# Designing a minibinder for a bacterial HEAT repeat protein

The target is a HEAT repeat domain-containing protein from bacteria.

Target sequence: MIERNPEEAGMDLKTLLDTPPWDWPPDAGMMLWRILTDQRATASDRLVAAELAGDFTVINDDLADALLTIASSADEPEQLRARAAISLGPVLEQADTDGFEDPDDVPITERTFRNIQESLEKLYLGNSTPKEVRRRSLEASVRAPQLWHQGAIRHAYSSGDQEWMLTAVFSMRWVRGFDDQILLALKSGDPEMKFQAVIAAGNWELDAAWSSIIALLNDAHSPKPLLLAAIGAVGSIRPAEAREVLVDLADSDDEEIAEAVDEALAPADIASDEENGDEEQWVN

Starting binder: MKFEKILEKIAKKFIKELVYFLGSPRKVAKKKLKKILKEYLKDNPELKKEYKSEEEFVNDLYDYIFNNFRPEIWRAYKRYKRENGYWR

Here is the predicted structure of the unmutated complex.
Amino acid sequence: MIERNPEEAGMDLKTLLDTPPWDWPPDAGMMLWRILTDQRATASDRLVAAELAGDFTVINDDLADALLTIASSADEPEQLRARAAISLGPVLEQADTDGFEDPDDVPITERTFRNIQESLEKLYLGNSTPKEVRRRSLEASVRAPQLWHQGAIRHAYSSGDQEWMLTAVFSMRWVRGFDDQILLALKSGDPEMKFQAVIAAGNWELDAAWSSIIALLNDAHSPKPLLLAAIGAVGSIRPAEAREVLVDLADSDDEEIAEAVDEALAPADIASDEENGDEEQWVN
Amino acid sequence: MKFEKILEKIAKKFIKELVYFLGSPRKVAKKKLKKILKEYLKDNPELKKEYKSEEEFVNDLYDYIFNNFRPEIWRAYKRYKRENGYWR
């Protein structure tokens, strides 16, 4: 058996992509930053680095600034700019949710957070910004909703452009006020549109979506990602009814499906622990 | 209910949220788990009788999850990235 010396090589990017973040080396963030700021790095390496740099284990002000610099640079390839923009979404959501009263709660400063928000809005509005970069900028920025998002989402949905409509329905996962559009998107012939609409319906616990989502669960032709989203939405929309609806899927040979059912039923199972008899053991 | 059964129920309930936290440094992850546990205890106050300290409970929960649910959390992490367009 031949073992690599980890001190000599460090972990390469492809290995990081297939490694859980809790197993990444402590210098992974610095490596990603170096690749993002090195114009001589390969396009493939920079795309992977842009994707990974948004991860909660590594993101900080320096990585966020590197991603934003790439997204804003007309000299960078469009695909890389788009990847950098979308990678900023998770930290925006975390900052919006947790706030800045405790600096340990969010891996970026409030100044960096506001700079990201302003820059992504500027990219979305920019006449010279390529379509894919504009779409990813909207999709990232909605994770920390601002007043301009309602109008931007409505405009994108009404555009008649399939890609913009998909971006709009994705964005509706984060911004309330689009129940009718979500219900229409659930009936789309486009599986990706349906996928986004199902998640949005679950996020807002949209009861009117119930029958459409049940139909997707029962359709043998539903692609696996859509099925997984529907399982989650059922648990969110009507948790009391979820066990009966998901009973056959709970026994699936597919571990991912069975796990999704367990996740969807967890709120209902806690509420009904009395059937297990365990709840009496907790009371003194 | 045994303490391990309690840890298992919490782990399964929060597997999706735990994706974000188990990728973080141990200290940060435990702080986030503490916030999740506080929310859970509001609805399940009887659990306070089962642990000596909140810090000890959080440490036990972290170790239990990390030792028993790593494949499930890794699959949930990949599903999260697929759903949020990181690689589109």

Every structure and outcome here comes from computational prediction, with nothing measured at the bench.

## Round 1

Is p.Phe21Tyr an improvement on the starting binder? No, it is predicted to be on par. Phe21, in the binder's first helix, has no consistent contact, while tyrosine rests against the target's Phe56 and Gln94. Binder Lys31 and Arg79 each lose a salt bridge, which may cancel the gain. The parent sequence stays.

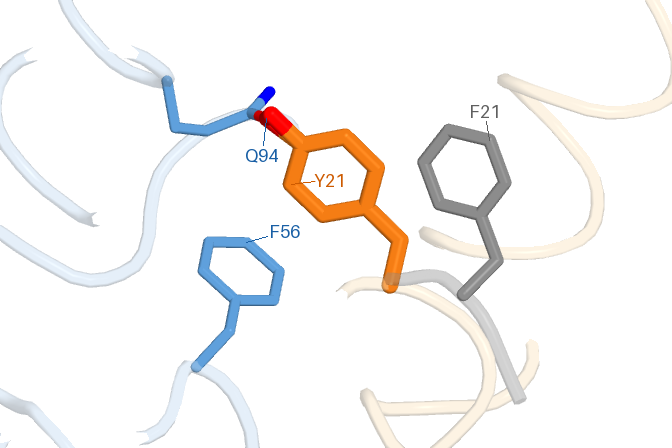
p.Phe21Tyr beside target Phe56 and Gln94, with the old side chain gray, the new one orange and target residues blue. Dashes in these pictures mark polar contacts in a single prediction; a bond that most other predictions lack is treated as absent in the text.

## Round 2

Would p.Lys49His + p.Lys81Glu + p.Tyr86Asp impair recognition of the target? Yes, predicted recognition suffers, and the swaps are dropped. In the parent, Lys49 grazes target Asn284, Lys81 forms a salt bridge with target Glu51, and Tyr86 lies against target Pro90. The variant cannot be placed reliably, so its contacts are unknown. Putting an acid opposite Glu51 is a plausible culprit, but no swap is tested alone.

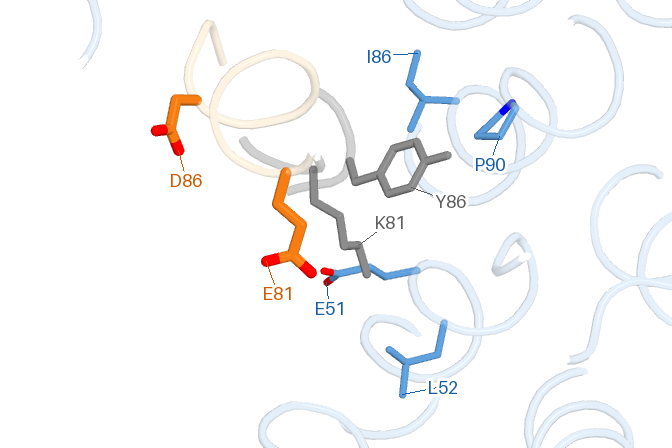
p.Tyr86Asp and p.Lys81Glu overlaid on the earlier pose, with target Glu51, Leu52, Ile86 and Pro90.

## Round 3

Does p.Tyr20Pro + p.Leu47Ile reduce affinity? No, predicted affinity rises sharply, and this becomes the parent sequence. Tyr20 leans on target Phe56, which proline only brushes, and Ile47 gives up leucine's contact with target Trp282.

The pose shifts, however. Binder Phe21 now meets Phe56, Lys13 reaches target Ala266, and Lys35 pairs with target Asp98. Proline's small, rigid ring may encourage this reseating, though the credit belongs to the two swaps together.

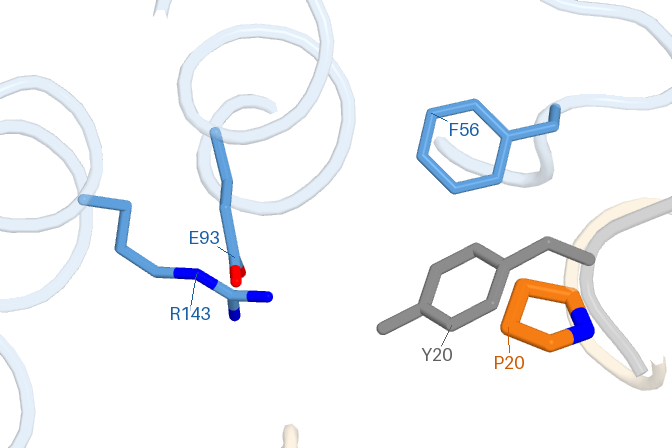
p.Tyr20Pro with target Phe56, Glu93 and Arg143.

## Round 4

What does p.Phe21Gln + p.Tyr86Met do to affinity? It lowers predicted affinity steeply, so the parent stands. Phe21 now sits against target Phe56 and Gln94, and glutamine hardly reaches either. Met86, in the binder's tail, touches target Glu51, whereas this parent's Tyr86 has no steady partner. Losing the aromatic pairing with Phe56 seems the likelier cost, but the effects are not separated.

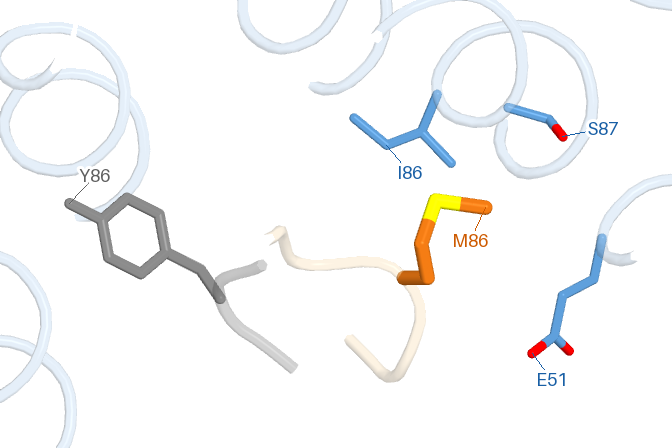
p.Tyr86Met near target Glu51, Ile86 and Ser87, with the old binder overlaid on the new pose.

## Round 5

Does p.Arg70Glu compromise binding? Yes, badly in the prediction, and it is discarded. Arg70, in the binder's fourth helix, makes a salt bridge with target Asp23. Glutamate touches and hydrogen-bonds to target Trp22, but it also brings a negative charge up to Asp23. Turning attraction into repulsion probably outweighs the new bond.

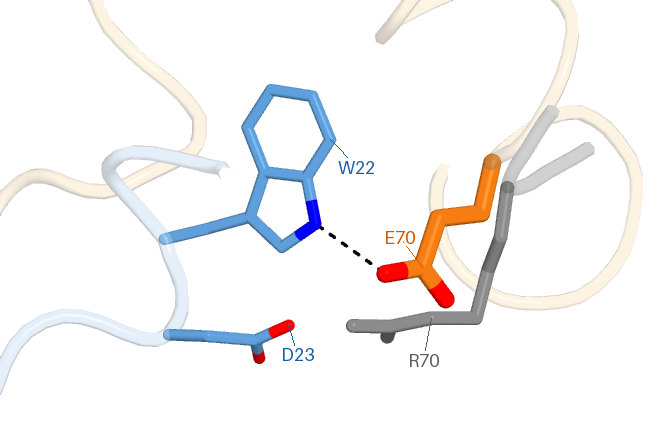
p.Arg70Glu with target Trp22 and Asp23.

## Round 6

In what direction, if any, does p.Trp87Glu move binding? Upward, by prediction, giving a new parent sequence. Trp87, in the binder's tail, rests on target Arg83. Glutamate loses that contact and sits near target Glu51, a like charge, so its own contacts do not explain the gain. Removing the bulky ring may let other residues settle: binder Tyr86 now touches target Ser87, and binder Val19 reaches target Trp22.

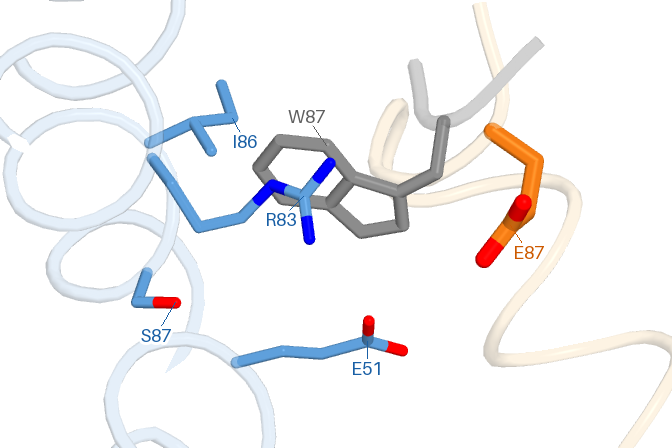
p.Trp87Glu with target Glu51, Arg83, Ile86 and Ser87.

## Round 7

Does p.Asn44Thr + p.Glu72Lys improve on the parent? No, it is a predicted step backward and is set aside. Neither residue at binder loop position 44 holds a contact. Glu72 sits against target Glu259, so lysine looks like a natural fix for the repulsion, yet it touches Glu259 without forming a salt bridge. Binder Lys35 also loses its bridge to target Asp105. The local contacts leave the decline unexplained.

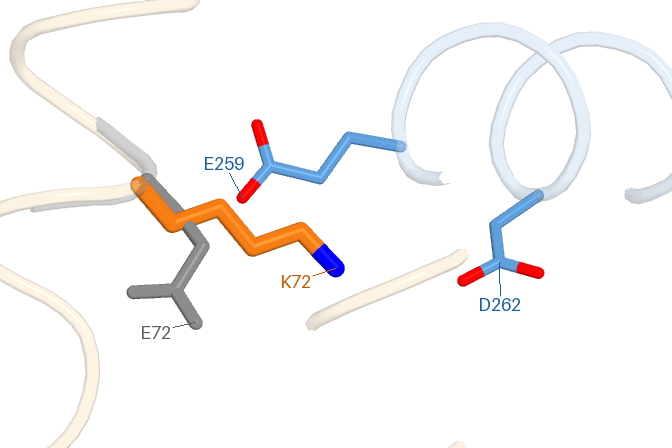
p.Glu72Lys with target Glu259 and Asp262.

## Round 8

Is it true that p.Pro71Glu + p.Tyr86Leu would impair recognition? It is, with a large predicted loss, and the parent stays. Binder position 71 has no steady contact before or after. Tyr86 spreads across target Glu51, Arg83, Ile86 and Ser87, while leucine covers just the nonpolar Ile86 and Pro90. The cost could lie in that smaller footprint, or in how replacing proline reshapes the fourth helix.

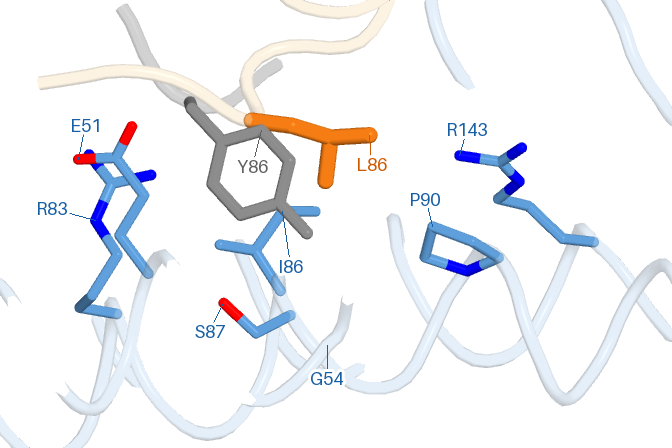
p.Tyr86Leu with target Glu51, Arg83, Ile86, Ser87 and Pro90.

## Round 9

Does p.Phe21Tyr + p.Tyr86Leu weaken affinity? Yes, predicted affinity falls a long way, and neither swap is kept. Tyr21 retains phenylalanine's contacts with target Phe56 and Gln94. Leu86 again trades tyrosine's broad footprint for target Ile86 and Pro90, and binder Asn84 switches its hydrogen bond from target Arg143 to Arg173. Leucine is common to this round and the previous one, but it has company both times.

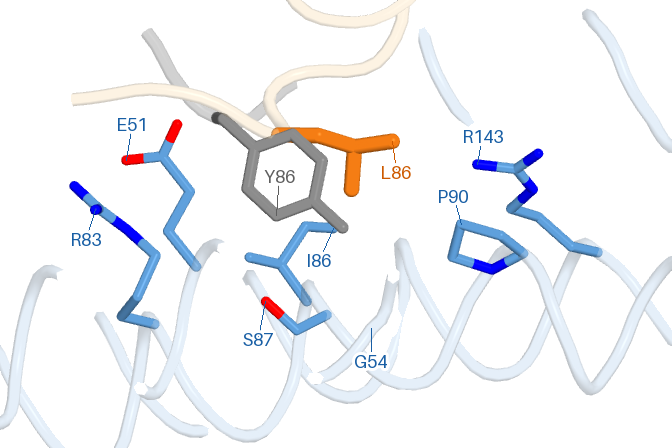
p.Tyr86Leu among target Glu51, Arg83, Ile86, Ser87 and Pro90.

## Round 10

What effect does p.Ala76Tyr have on affinity? It lowers the predicted value greatly, so the parent is unchanged. Ala76, in the fourth helix, makes no lasting contact, while tyrosine presses against target Glu263. Elsewhere, binder Val19, Pro45 and Lys48 lose links to target Trp22, Glu280 and Val283, respectively. In this setting, the ring may disturb the wider fit without earning a hydrogen bond of its own.

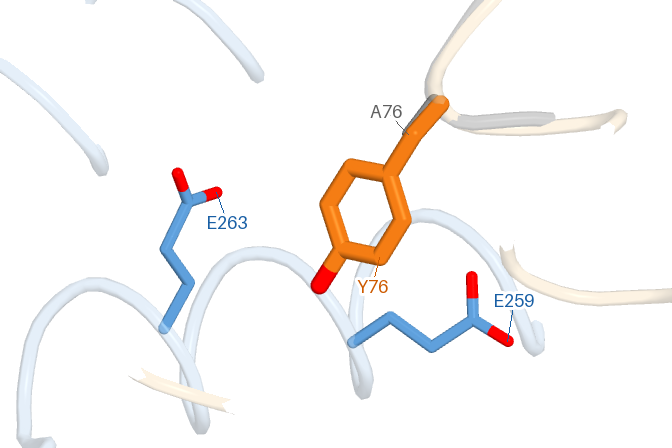
p.Ala76Tyr with target Glu259 and Glu263.

## Round 11

Is binding compromised by p.Glu54Asp + p.Arg82Met? Yes, heavily in the model, and both are dropped. Binder Glu54 lies against target Trp282, a contact the shorter aspartate loses, as does binder Lys48. Met82 keeps arginine's contact with target Pro225 and adds Phe195, but removes a positive charge facing an acidic target. Either change could be responsible.

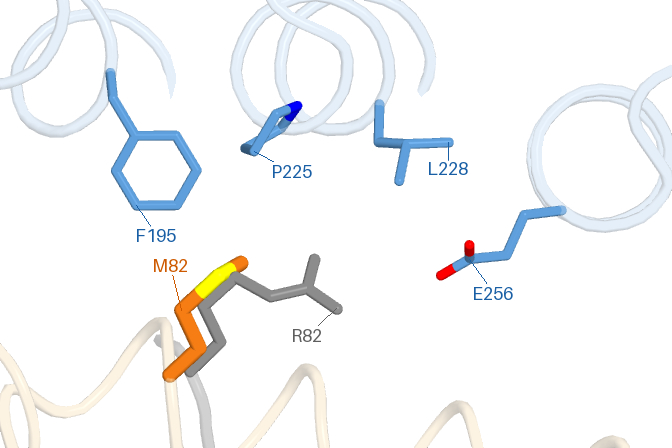
p.Arg82Met with target Phe195, Pro225, Leu228 and Glu256.

## Round 12

Which way, if any, does p.Phe21Tyr move binding in the current parent? Downward, the model predicts, so phenylalanine stays. Phe21 touches target Phe56 and Gln94, while tyrosine here keeps only Phe56. The same swap is neutral in round 1, before the pose shifts. The extra hydroxyl seems to offer no benefit, and may fit less well once this ring is part of the interface.

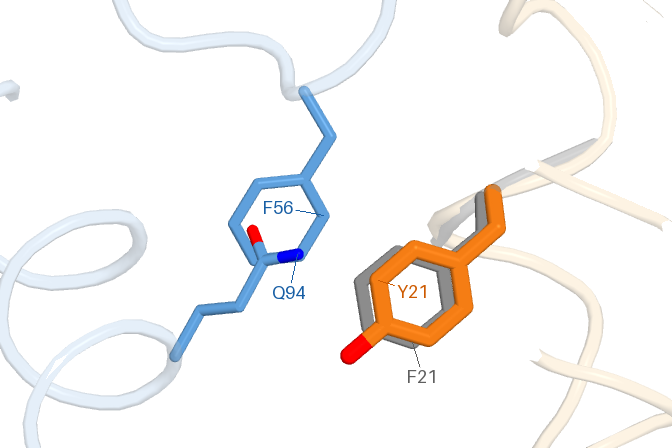
p.Phe21Tyr with target Phe56 and Gln94.

## Round 13

Is p.Phe3Lys + p.Ala76Tyr + p.Tyr86Leu an improvement? Yes, it is predicted to be, and it becomes the parent sequence. Binder position 3 has no steady contact either way, and Leu86 settles on target Ile86 and Pro90 as before. Unlike in round 10, Tyr76 hydrogen-bonds to target Glu263 and the backbone of Glu259, although binder Arg79 loses its salt bridges to target Glu256 and Glu263.

Those hydrogen bonds may be what lets tyrosine pay off. Still, Tyr76 and Leu86 both appear in earlier variants that fare poorly, and Lys3 is never tried alone, so the gain belongs to the combination.

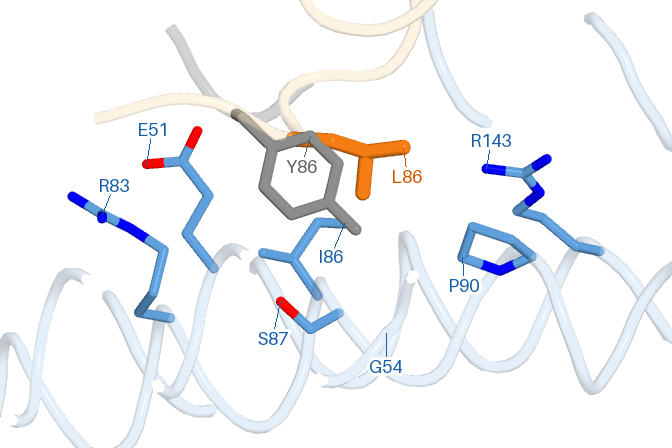
p.Tyr86Leu alongside target Glu51, Arg83, Ile86, Ser87 and Pro90.

## Round 14

Would p.Lys48Phe impair recognition? No, predicted recognition stays steady, and the parent is retained. Lys48, in the binder's third helix, lies along target Glu280, Gln281 and Trp282 and makes a backbone hydrogen bond with Val283. Phenylalanine keeps none of this, and binder Pro45 and Tyr51 also lose contacts there, while Ile6 picks up target Ile270. The target's C-terminal tail may therefore contribute less than its contacts suggest.

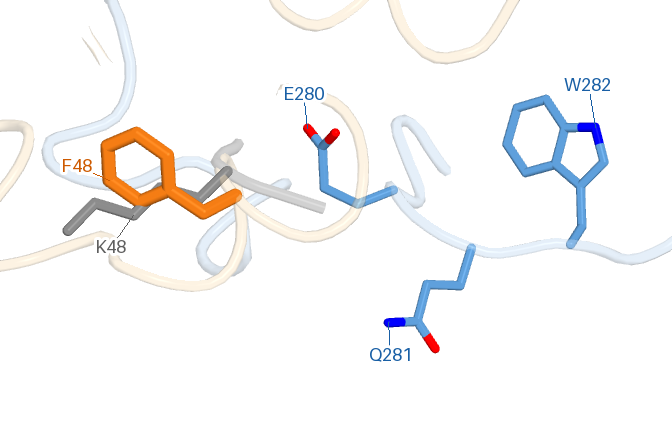
p.Lys48Phe with target Glu280, Gln281 and Trp282.

## Round 15

Does p.Trp74Tyr reduce affinity? Yes, predicted affinity decreases, and tryptophan stays. Binder Trp74 spans target Asp18, Thr19, Pro20 and Trp22, while tyrosine reaches only Pro20 and Trp22. Nearby, binder Tyr76 loses its hold on target Glu263. The larger double ring probably covers this patch better and steadies the fourth helix.

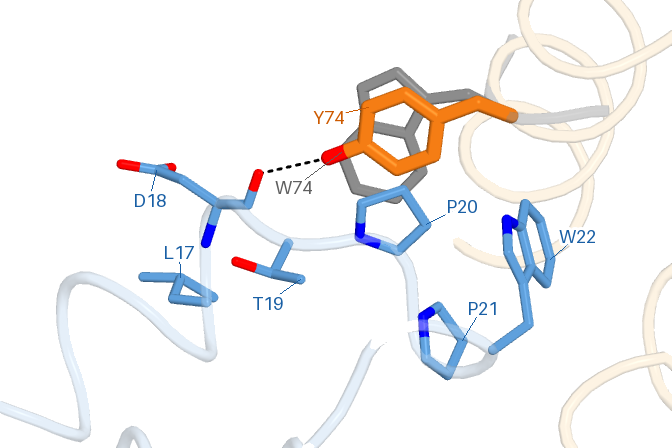
p.Trp74Tyr with target Leu17, Asp18, Thr19, Pro20, Pro21 and Trp22.

## What this target wants

The best design is the round 13 variant, carrying p.Phe3Lys + p.Tyr20Pro + p.Leu47Ile + p.Ala76Tyr + p.Tyr86Leu + p.Trp87Glu. It is predicted to bind far better than the start, with a confidently modelled interface.

Final binder: MKKEKILEKIAKKFIKELVPFLGSPRKVAKKKLKKILKEYLKDNPEIKKEYKSEEEFVNDLYDYIFNNFRPEIWRYYKRYKRENGLER

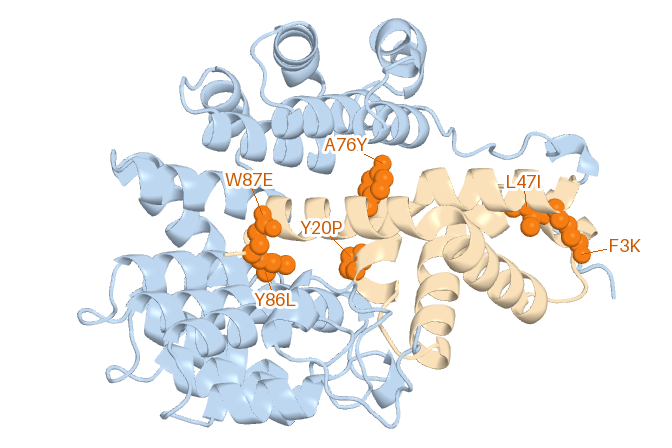
The final complex, with the target pale blue, the binder pale orange and side chains that differ from the start as orange spheres.

The predictions favor a binder anchored by its fourth helix around the target's Trp22. Single swaps support a large aromatic at binder position 74 and a positive Arg70 facing target Asp23. Binder Leu22, Phe66, Ile73 and Tyr77 add nonpolar cover, though they are never varied. At target Phe56, the preferred arrangement is binder Phe21 beside Pro20, which arrives with Ile47.

Positive side chains meet the target's acidic patches in the modelled complex: binder Lys31, Lys32 and Lys35 near target Asp98, Asp102 and Asp105, Arg75 at target Glu255 and Glu259, and Lys81 at target Glu51. Charge is not a complete guide, since Glu87 is favored over tryptophan despite a nearby acid. Binder Tyr76, donating hydrogen bonds, and Leu86, on a nonpolar patch, are favored only together with Lys3.

The predictions argue against an acid at binder position 70, a smaller ring at 74, replacing Phe21 in the shifted pose, and adding Tyr76 alone. They also advise against counting on contacts with the target's tail, which can be lost at little predicted cost.